Biochemist: This site mixes acidic side chains with exposed hydrophobic ones, so an antibody has to cover greasy surface without stranding charges. The target is an HTH dtxR-type domain-containing protein from an Anaerolineae bacterium.

Its sequence is: MLSLTENQLNTLKTIHEIQQEAEIDVVEDTQLAERIGIPTNAIQGTLEALAEGGYVQLEKVDALSGTRYMVSLTEIGQTAL

The starting antibody Fv is: VH: EVQLQQSGPELEKPGASVKISCKASGYTFTKSYMNWVKQSNGKSLEWIGNIHPKYGITSYNQKFKGRATLTVDKSSSTAYMQLKSLTSEDSAVYYCARTLRGNSALDYWGQGTTLTVSS VL: DIQMTQSPASLSASVGETVTITCRASKNIFGQLAWYQQKQGKSPQLLVYNAKKLAEGVPSRFSGSGSGTQFSLKINSLQPEDFGSYYCQHNNIFNMTFGGGTKLEIK

Modelled complex:
Amino acid sequence: MLSLTENQLNTLKTIHEIQQEAEIDVVEDTQLAERIGIPTNAIQGTLEALAEGGYVQLEKVDALSGTRYMVSLTEIGQTAL
Amino acid sequence: EVQLQQSGPELEKPGASVKISCKASGYTFTKSYMNWVKQSNGKSLEWIGNIHPKYGITSYNQKFKGRATLTVDKSSSTAYMQLKSLTSEDSAVYYCARTLRGNSALDYWGQGTTLTVSS
Amino acid sequence: DIQMTQSPASLSASVGETVTITCRASKNIFGQLAWYQQKQGKSPQLLVYNAKKLAEGVPSRFSGSGSGTQFSLKINSLQPEDFGSYYCQHNNIFNMTFGGGTKLEIK
């Protein structure tokens, strides 16, 4: 029903790319932000929206540098690619 | 063939600590999360937590935070679970289980390690 | 935390019957559900993942269904080796929860 924005889809694609390259299921929001070329806080809202739709699973972690998100692509997220 | 071989039975007293091992073979140890699951009275299953073997990233069930510690030794493809401040309620069978790559389901399980905590 | 409510807690059935075990999640879990079988004295074994996908080697008489918050495991034409305990699980890589289990006994 709800379609993904260009930013949302690009974020999912980037998660998938990092997962494949590193052979890892969980990616950090700072890795995503660096790969896309935007500040970390700019991607956190996108990740929250994707999690609400079931495209990713998130865990919020408080670090010295501020809030960090660990993210994993779900099957719904993989299928959207 | 994927195999998860756990260490043998443990008998401990209240207040002690225990460390259970899980040796993995038949797959690349660093590519899949390792999980630990407690089974009480041969029935109830509780997830304790997991660890990413490459990066050491952990997640814990809130019930076990502060008492359970998950670690790995990459050179021996072995995962460990330490549980401290034992009580009789910790008497259970403990399993390690691998996360299915690309999914969070637990596709291979160890044989289980029985822990008995008694005075 | 997501709570998984599994029913029935126990079930008696005869060989050849069809049985259904249900699992309810406290929130939409987007099909992130697995089913496990545990035979007496053995480790759990994965039967179904992503709510509907059979694990390798699992007989086709097993099927998973459901979406949102309501899920079922169906066993057609029950065989003697199917007796044991069954568990559903919300599989979130950061926090996993199991249902209370269903013991399937021979009538």
């Amino acid at each position: 029903m709800l379609s993904l924005t260009e930013n949302q889809l690009n974020t999912l694609k980037t998660i998938h790319e990092i997962q494949q390259e590193a052979e890892i299921d969980v990616v950090e929001d700072t890795q995503l932000a660096e790969r896309i070329g935007i500040p970390t806080n700019a991607i956190q809202g996108t990740l929250e929206a994707l999690a609400e739709g079931g495209y990713v699973q998130l865990e919020k972690v408080d670090a010295l540098s501020g809030t960090r998100y660990m993210v994993s692509l779900t099957e719904i997220g993989q299928t959207a690619l | 063939e994927v195999q998860l071989q756990q260490s043998g039975p443990e008998l401990e007293k209240p207040g002690a600590s225990v460390k259970i091992s899980c040796k993995a073979s038949g797959y690349t140890f660093t590519k899949s999360y390792m999980n630990w699951v407690k089974q009480s009275n041969g029935k109830s299953l509780e997830w304790i937590g997991n660890i990413h073997p490459k990066y050491g990233i952990t997640s814990y069930n809130q019930k076990f935070k502060g008492r359970a510690t998950l670690t790995v030794d990459k050179s021996s493809s072995t995962a460990y679970m330490q549980l401290k401040s034992l009580t009789s309620e910790d008497s259970a069978v403990y399993y390690c289980a691998r996360t299915l790559r690309g999914n969070s389901a637990l596709d291979y399980w160890g044989q289980g390690t029985t822990l008995t905590v008694s005075s | 935390d997501i709570q998984m409510t599994q029913s029935p807690a126990s079930l008696s059935a005869s060989v050849g019957e069809t049985v259904t075990i249900t699992c309810r999640a406290s929130k939409n879990i987007f099909g992130q559900l697995a089913w496990y079988q545990q035979k007496q004295g053995k480790s759990p074994q994965l039967l179904v993942y992503n709510a509907k996908k059979l694990a390798e080697g699992v007989p086709s008489r097993f099927s998973g269904s459901g979406s949102g918050t309501q899920f079922s495991l169906k066993i057609n034409s029950l065989q003697p080796e199917d007796f044991g305990s069954y568990y559903c699980q919300h599989n979130n890589i950061f926090n996993m929860t199991f249902g209370g289990g269903t013991k399937l006994e021979i009538k």

Structural biologist: All structures and outcomes here come from computation, not experiment. Numbering runs sequentially along each chain. Antibody residues are marked heavy or light, and unmarked ones belong to the target.

Biochemist: Heavy G102, in CDR-H3, hydrogen-bonds to Q78 through its backbone. Is heavy G102A bad news for binding?

Structural biologist: Neither good nor bad, by prediction. The alanine loses that bond and only grazes E75 and Q78, which suggests the bond contributes little. The starting design remains the current lead.

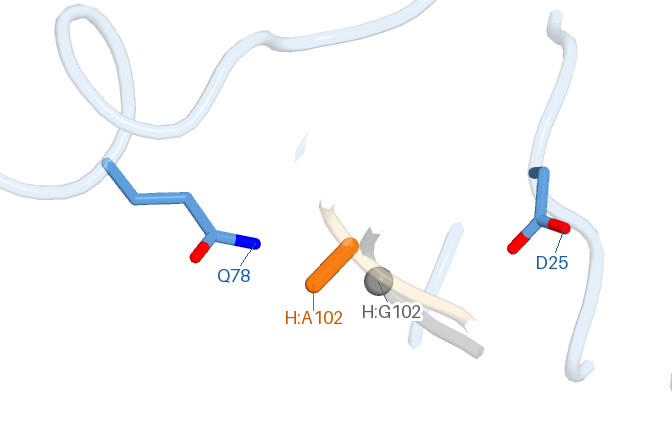
Heavy G102A near D25 and Q78, with the old side chain gray, the new one orange and target residues blue. The close-ups each come from a single predicted structure, whose polar contacts are dashed; some don't hold up in repeat predictions, and the text doesn't count them.

Biochemist: Light F94, in CDR-L3, lies against V26, Q57, L58, E59, M70 and V71. What does light F94L do to affinity?

Structural biologist: It lowers predicted affinity and is dropped. Leucine keeps V26, L58, E59 and M70 but misses Q57 and V71. Light I93 loses its backbone bond to Q57 and light N50 its packing against E75, though heavy Y33 gains a bond to the V26 backbone. Leucine probably cannot cover what a broad ring does.

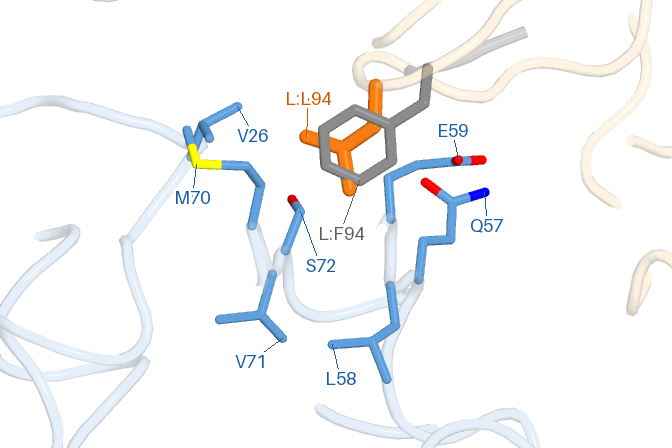
Light F94L beside V26, Q57, L58, E59, M70 and V71.

Biochemist: Say what light F94I, replacing the same ring, does to the interaction.

Structural biologist: It loosens the modelled interaction severely, and no reliable pose emerges. Isoleucine branches close to the backbone and has no flat face, so I infer that shape matters here as well as hydrophobicity. The phenylalanine stays.

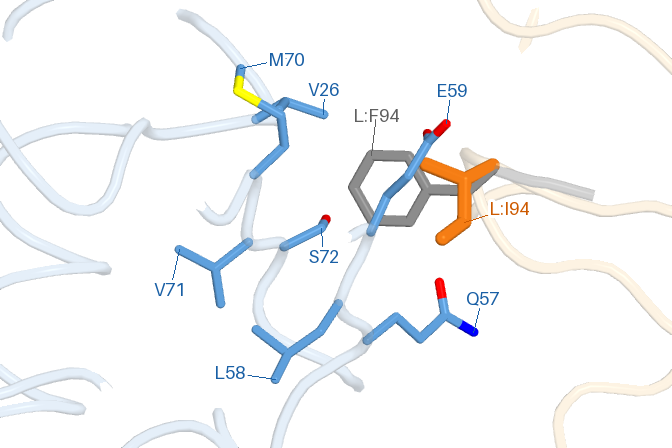
Light F94I laid onto the earlier design's pose, with V26, Q57, L58, E59, M70 and V71.

Biochemist: Heavy K31, in CDR-H1, rests against E23 and forms a salt bridge with it. Is heavy K31R bad news?

Structural biologist: No, predicted binding is about the same. Arginine reproduces both contacts, so either long, positive side chain seems to serve. The lysine stays.

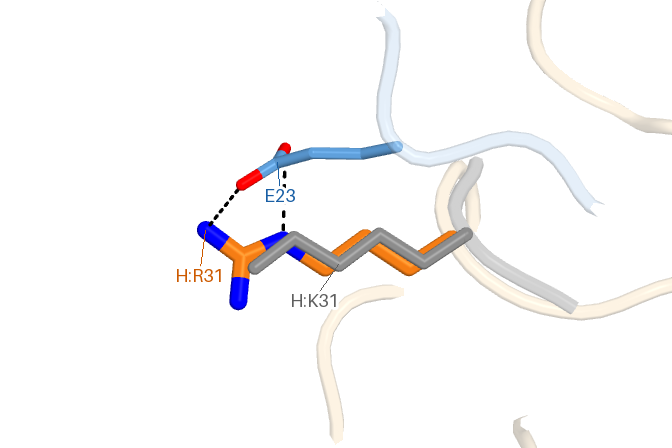
Heavy K31R beside E23.

Biochemist: Back to the glycine whose backbone bonds to Q78. What does heavy G102M do to affinity?

Structural biologist: Nothing meaningful; computed affinity holds steady. Methionine keeps that bond, adds a backbone bond to D25 and touches Q19. The contacts don't explain why this brings no gain, and the edit is not kept.

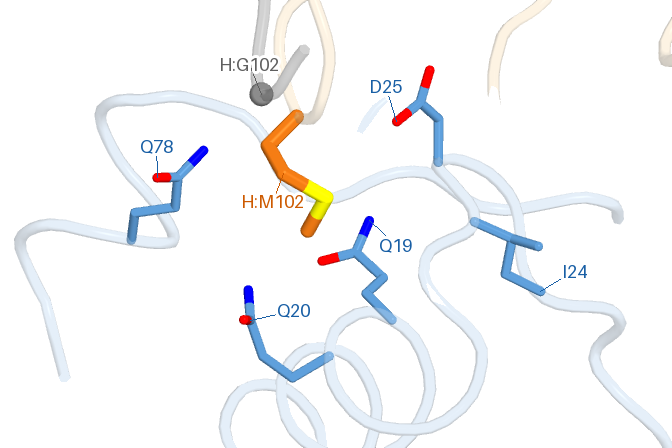
Heavy G102M with Q19, D25 and Q78.

Biochemist: Heavy Y33, in CDR-H1, leans on D25 and V26. Say what heavy Y33A does to the interaction.

Structural biologist: It tightens the predicted interaction, and this variant becomes the current lead. The alanine's backbone bonds to D25. Heavy H52 shifts from I24 to V26, while heavy K54 meets I24 and bonds to the A22 backbone. Removing the bulky ring probably lets CDR-H2 settle against this target loop.

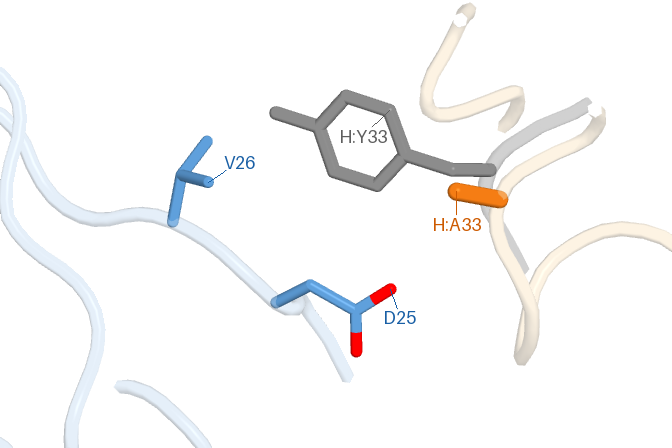
Heavy Y33A beside D25 and V26.

Biochemist: Heavy Y55, in CDR-H2, contacts I24. On this new background, is heavy Y55E bad news?

Structural biologist: No, the prediction is good news, and the edit joins the current lead. Glutamate still touches I24 and hydrogen-bonds to the backbone of D25 and V26. Heavy K54 gains a salt bridge with E23, although heavy A33 loses its bond to D25. A carboxylate is a good acceptor for backbone amides, and the new bonds may outweigh repulsion from nearby D25.

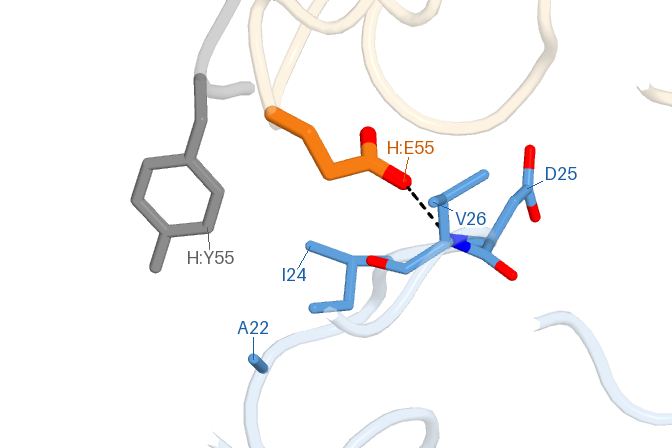
Heavy Y55E with A22, I24, D25 and V26.

Biochemist: Next is heavy E55D/I57F/D107A with light N50H. Heavy E55 has the contacts you just described, heavy I57 touches V26, heavy D107 has no lasting target contact, and light N50 hydrogen-bonds to E75. What does the set do to affinity?

Structural biologist: It raises predicted affinity, and all these edits enter the current lead. Heavy D55 keeps I24, giving up the backbone bonds but also the close approach to D25's charge. Heavy F57 spans V26 and M70, light H50 both bonds to and lies against E75, and heavy A107 stays out of contact. Light I93 picks up S72, while heavy H52 loses V26 and a bond to D25. Better packing and less repulsion are plausible causes, but no single edit can take the credit.

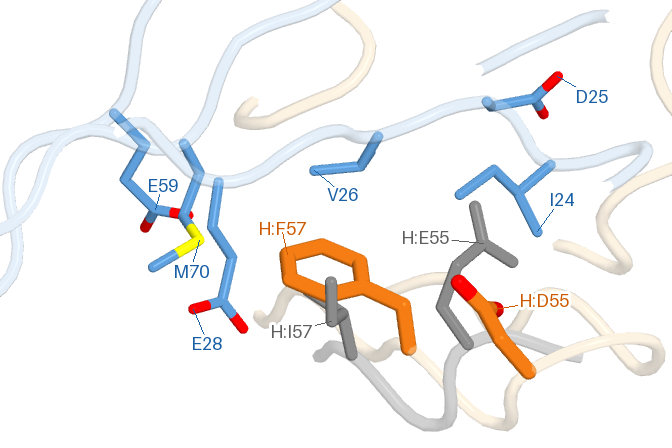
Heavy E55D/I57F with I24, D25, V26 and M70.

Biochemist: Now heavy H52M/F57W with light N91S/I93S. Heavy H52 touches D25, and heavy F57 covers V26 and M70. Light N91 and light I93 make backbone bonds to Q57, and the isoleucine also contacts D25 and S72. Say what these edits do to the interaction.

Structural biologist: They loosen it greatly in the prediction and are discarded. Heavy M52 only brushes I24 and D25, and heavy W57 trades V26 for V61. Both serines keep the Q57 bonds, and light S93 replaces packing with a hydrogen bond to S72. Heavy K54 loses E23 and I24 altogether. Despite some new contacts elsewhere, CDR-H2 seems to lose its hold on the loop, though the cause is not isolated.

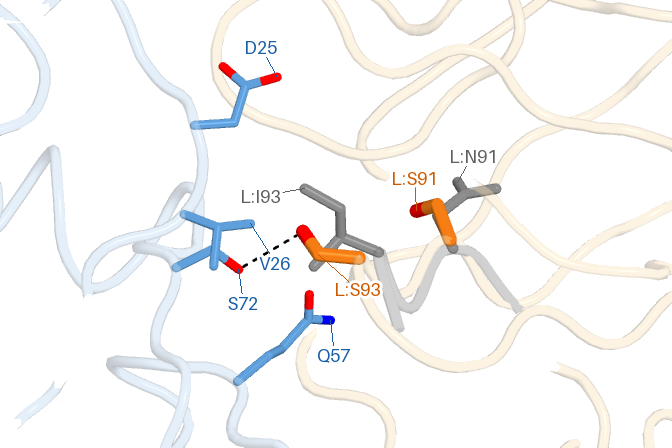
Light N91S/I93S with D25, V26, Q57 and S72.

Biochemist: Light K53, in CDR-L2, forms a salt bridge with E75. Is light K53T bad news?

Structural biologist: Neither good nor bad, as modelled. Threonine makes no steady contact with the target, so the bridge apparently adds little. The current lead is unchanged.

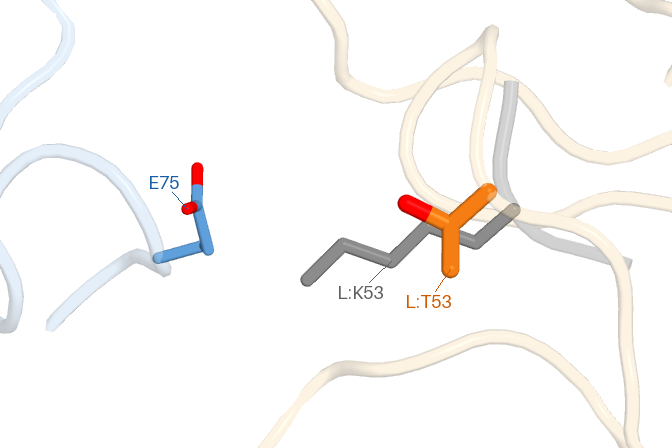
Light K53T near E75.

Biochemist: What does light K53M, a longer uncharged replacement for that bridging lysine, do to affinity?

Structural biologist: Again, expected affinity holds steady, and the lysine stays. Methionine also fails to engage the target. Salt bridges exposed to water often barely repay the cost of desolvating their charges, which may be the case here.

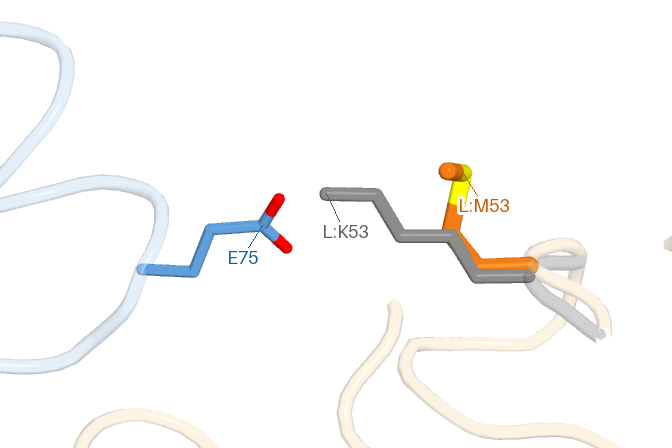
Light K53M near E75.

Biochemist: Consider heavy T30D/F57Y with light F30E/F94L. Heavy T30 grazes E23, and heavy F57 sits on V26 and M70. Light F30 covers G53, G54 and I76, and light F94 occupies its patch around L58. Say what this does to the interaction.

Structural biologist: It loosens the predicted interaction drastically, leaving no trustworthy pose, and nothing is kept. Light F94L was already unfavorable alone. Putting an acid near E23 and swapping the ring over I76 for a charge could add to the damage, but their shares cannot be separated.

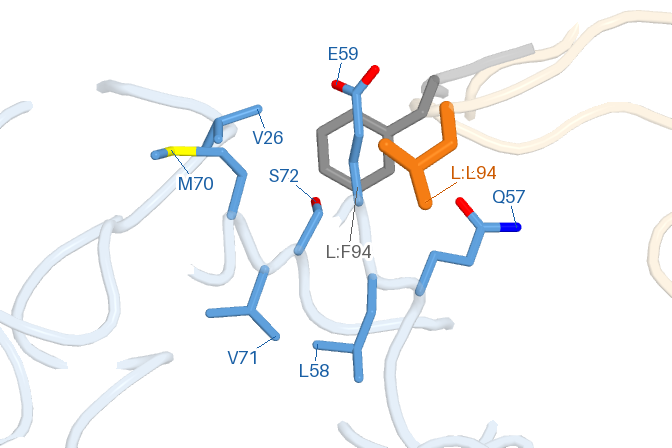
Light F94L laid onto the earlier design's pose, with V26, Q57, L58, E59, M70 and V71.

Biochemist: Light F94H puts a different ring on that patch, between V26, L58 and M70. Is it bad news?

Structural biologist: Yes, very bad by prediction, with no dependable pose, so it is dropped. Histidine is flat but smaller and more polar. Together with leucine and isoleucine, it suggests that this spot needs breadth and hydrophobicity at once.

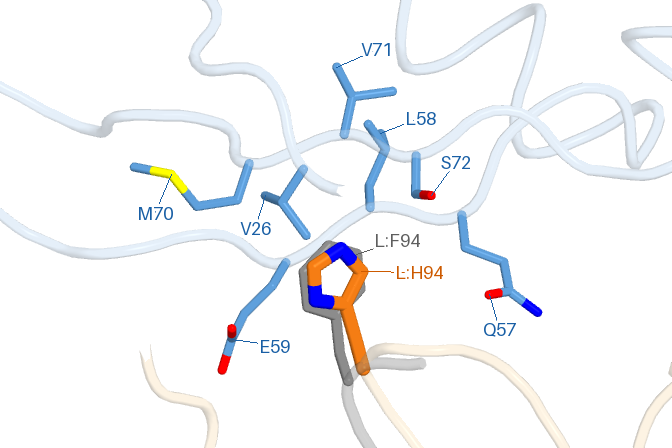
Light F94H laid onto the earlier design's pose, with V26, Q57, L58, E59, M70 and V71.

Biochemist: Heavy A33 now only skims D25. What does heavy A33S do to affinity?

Structural biologist: Nothing meaningful in the prediction. Serine skims D25 too, and light H50 loses its bond to E75 without evident cost. Small size seems to matter more than polarity here. The alanine stays.

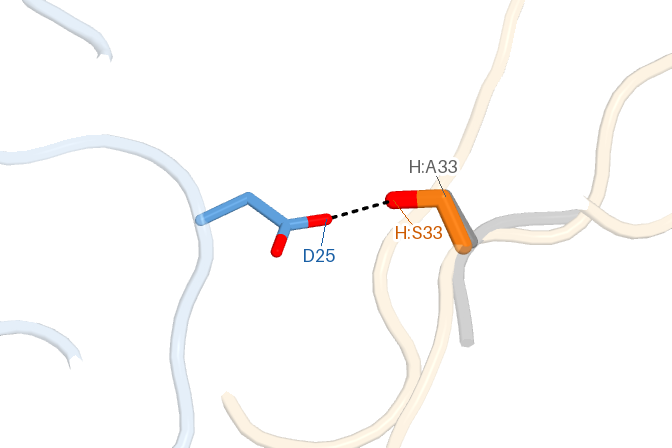
Heavy A33S near D25.

Biochemist: Take heavy H52L/K54A/D55L with light H50N. Heavy H52 touches D25, heavy K54 bridges to E23 and lies along E23 and I24, heavy D55 meets I24, and light H50 bonds to and rests on E75. Say what the set does to the interaction.

Structural biologist: It loosens the computed interaction and is not kept. Both leucines turn to V26, which heavy F57 loses, and heavy A54 no longer holds the target. Light N50 keeps only the hydrogen bond, and light I93 leaves S72. Hydrophobic contact with V26 probably cannot replace the grip on E23 and I24, though these edits are not tested separately.

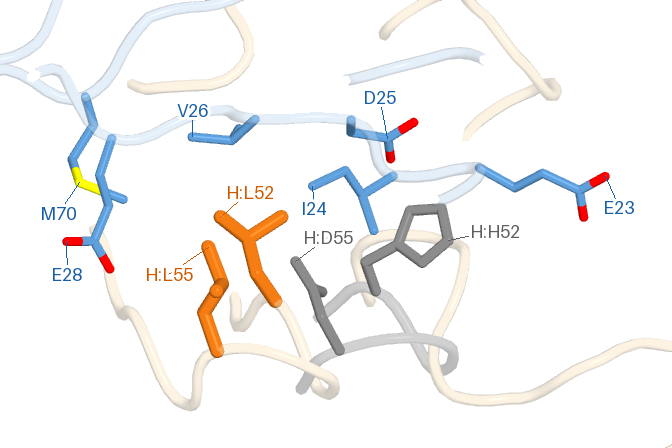
Heavy H52L/D55L with E23, I24, D25, V26 and M70.

Biochemist: Which design is best overall?

Structural biologist: The one carrying heavy Y33A/Y55D/I57F/D107A and light N50H. It is predicted to bind far better than the start, with a confidently modelled interface.

Its sequence is: VH: EVQLQQSGPELEKPGASVKISCKASGYTFTKSAMNWVKQSNGKSLEWIGNIHPKDGFTSYNQKFKGRATLTVDKSSSTAYMQLKSLTSEDSAVYYCARTLRGNSALAYWGQGTTLTVSS VL: DIQMTQSPASLSASVGETVTITCRASKNIFGQLAWYQQKQGKSPQLLVYHAKKLAEGVPSRFSGSGSGTQFSLKINSLQPEDFGSYYCQHNNIFNMTFGGGTKLEIK

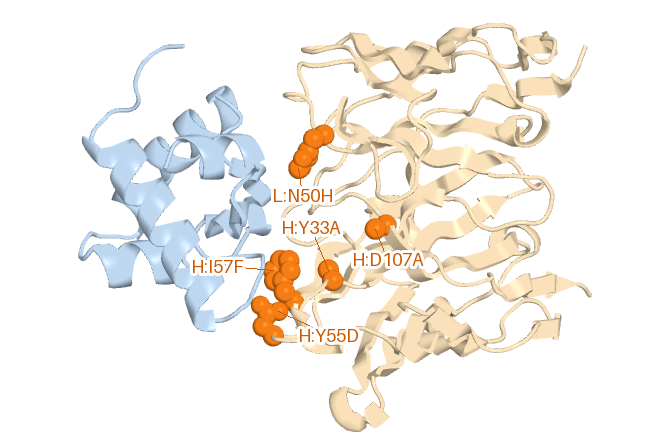
The final complex, with the target pale blue, the binder pale orange and side chains that differ from the start as orange spheres.

Biochemist: So what does this target want from a binder?

Structural biologist: Above all, the predictions favor phenylalanine at light 94, against V26, M70 and the Q57 to E59 strand. Around it, the best design has CDR-L3 backbone bonds to Q57, light F30 over G53, G54 and I76, heavy F57 over V26 and M70, and light H50 against E75, though these are not tested singly.

At the E23 to V26 loop, they favor a small residue at heavy 33 and an acid over tyrosine at heavy 55. Positive side chains meet the loop's acids, with heavy K31 and heavy K54 pairing with E23 and heavy R101 with D25. Heavy 102 and light 53 tolerate the changes tried. Avoid smaller or more polar residues at light 94, tyrosine's bulk at heavy 33, and combinations that cost heavy K54 its hold on E23 and I24.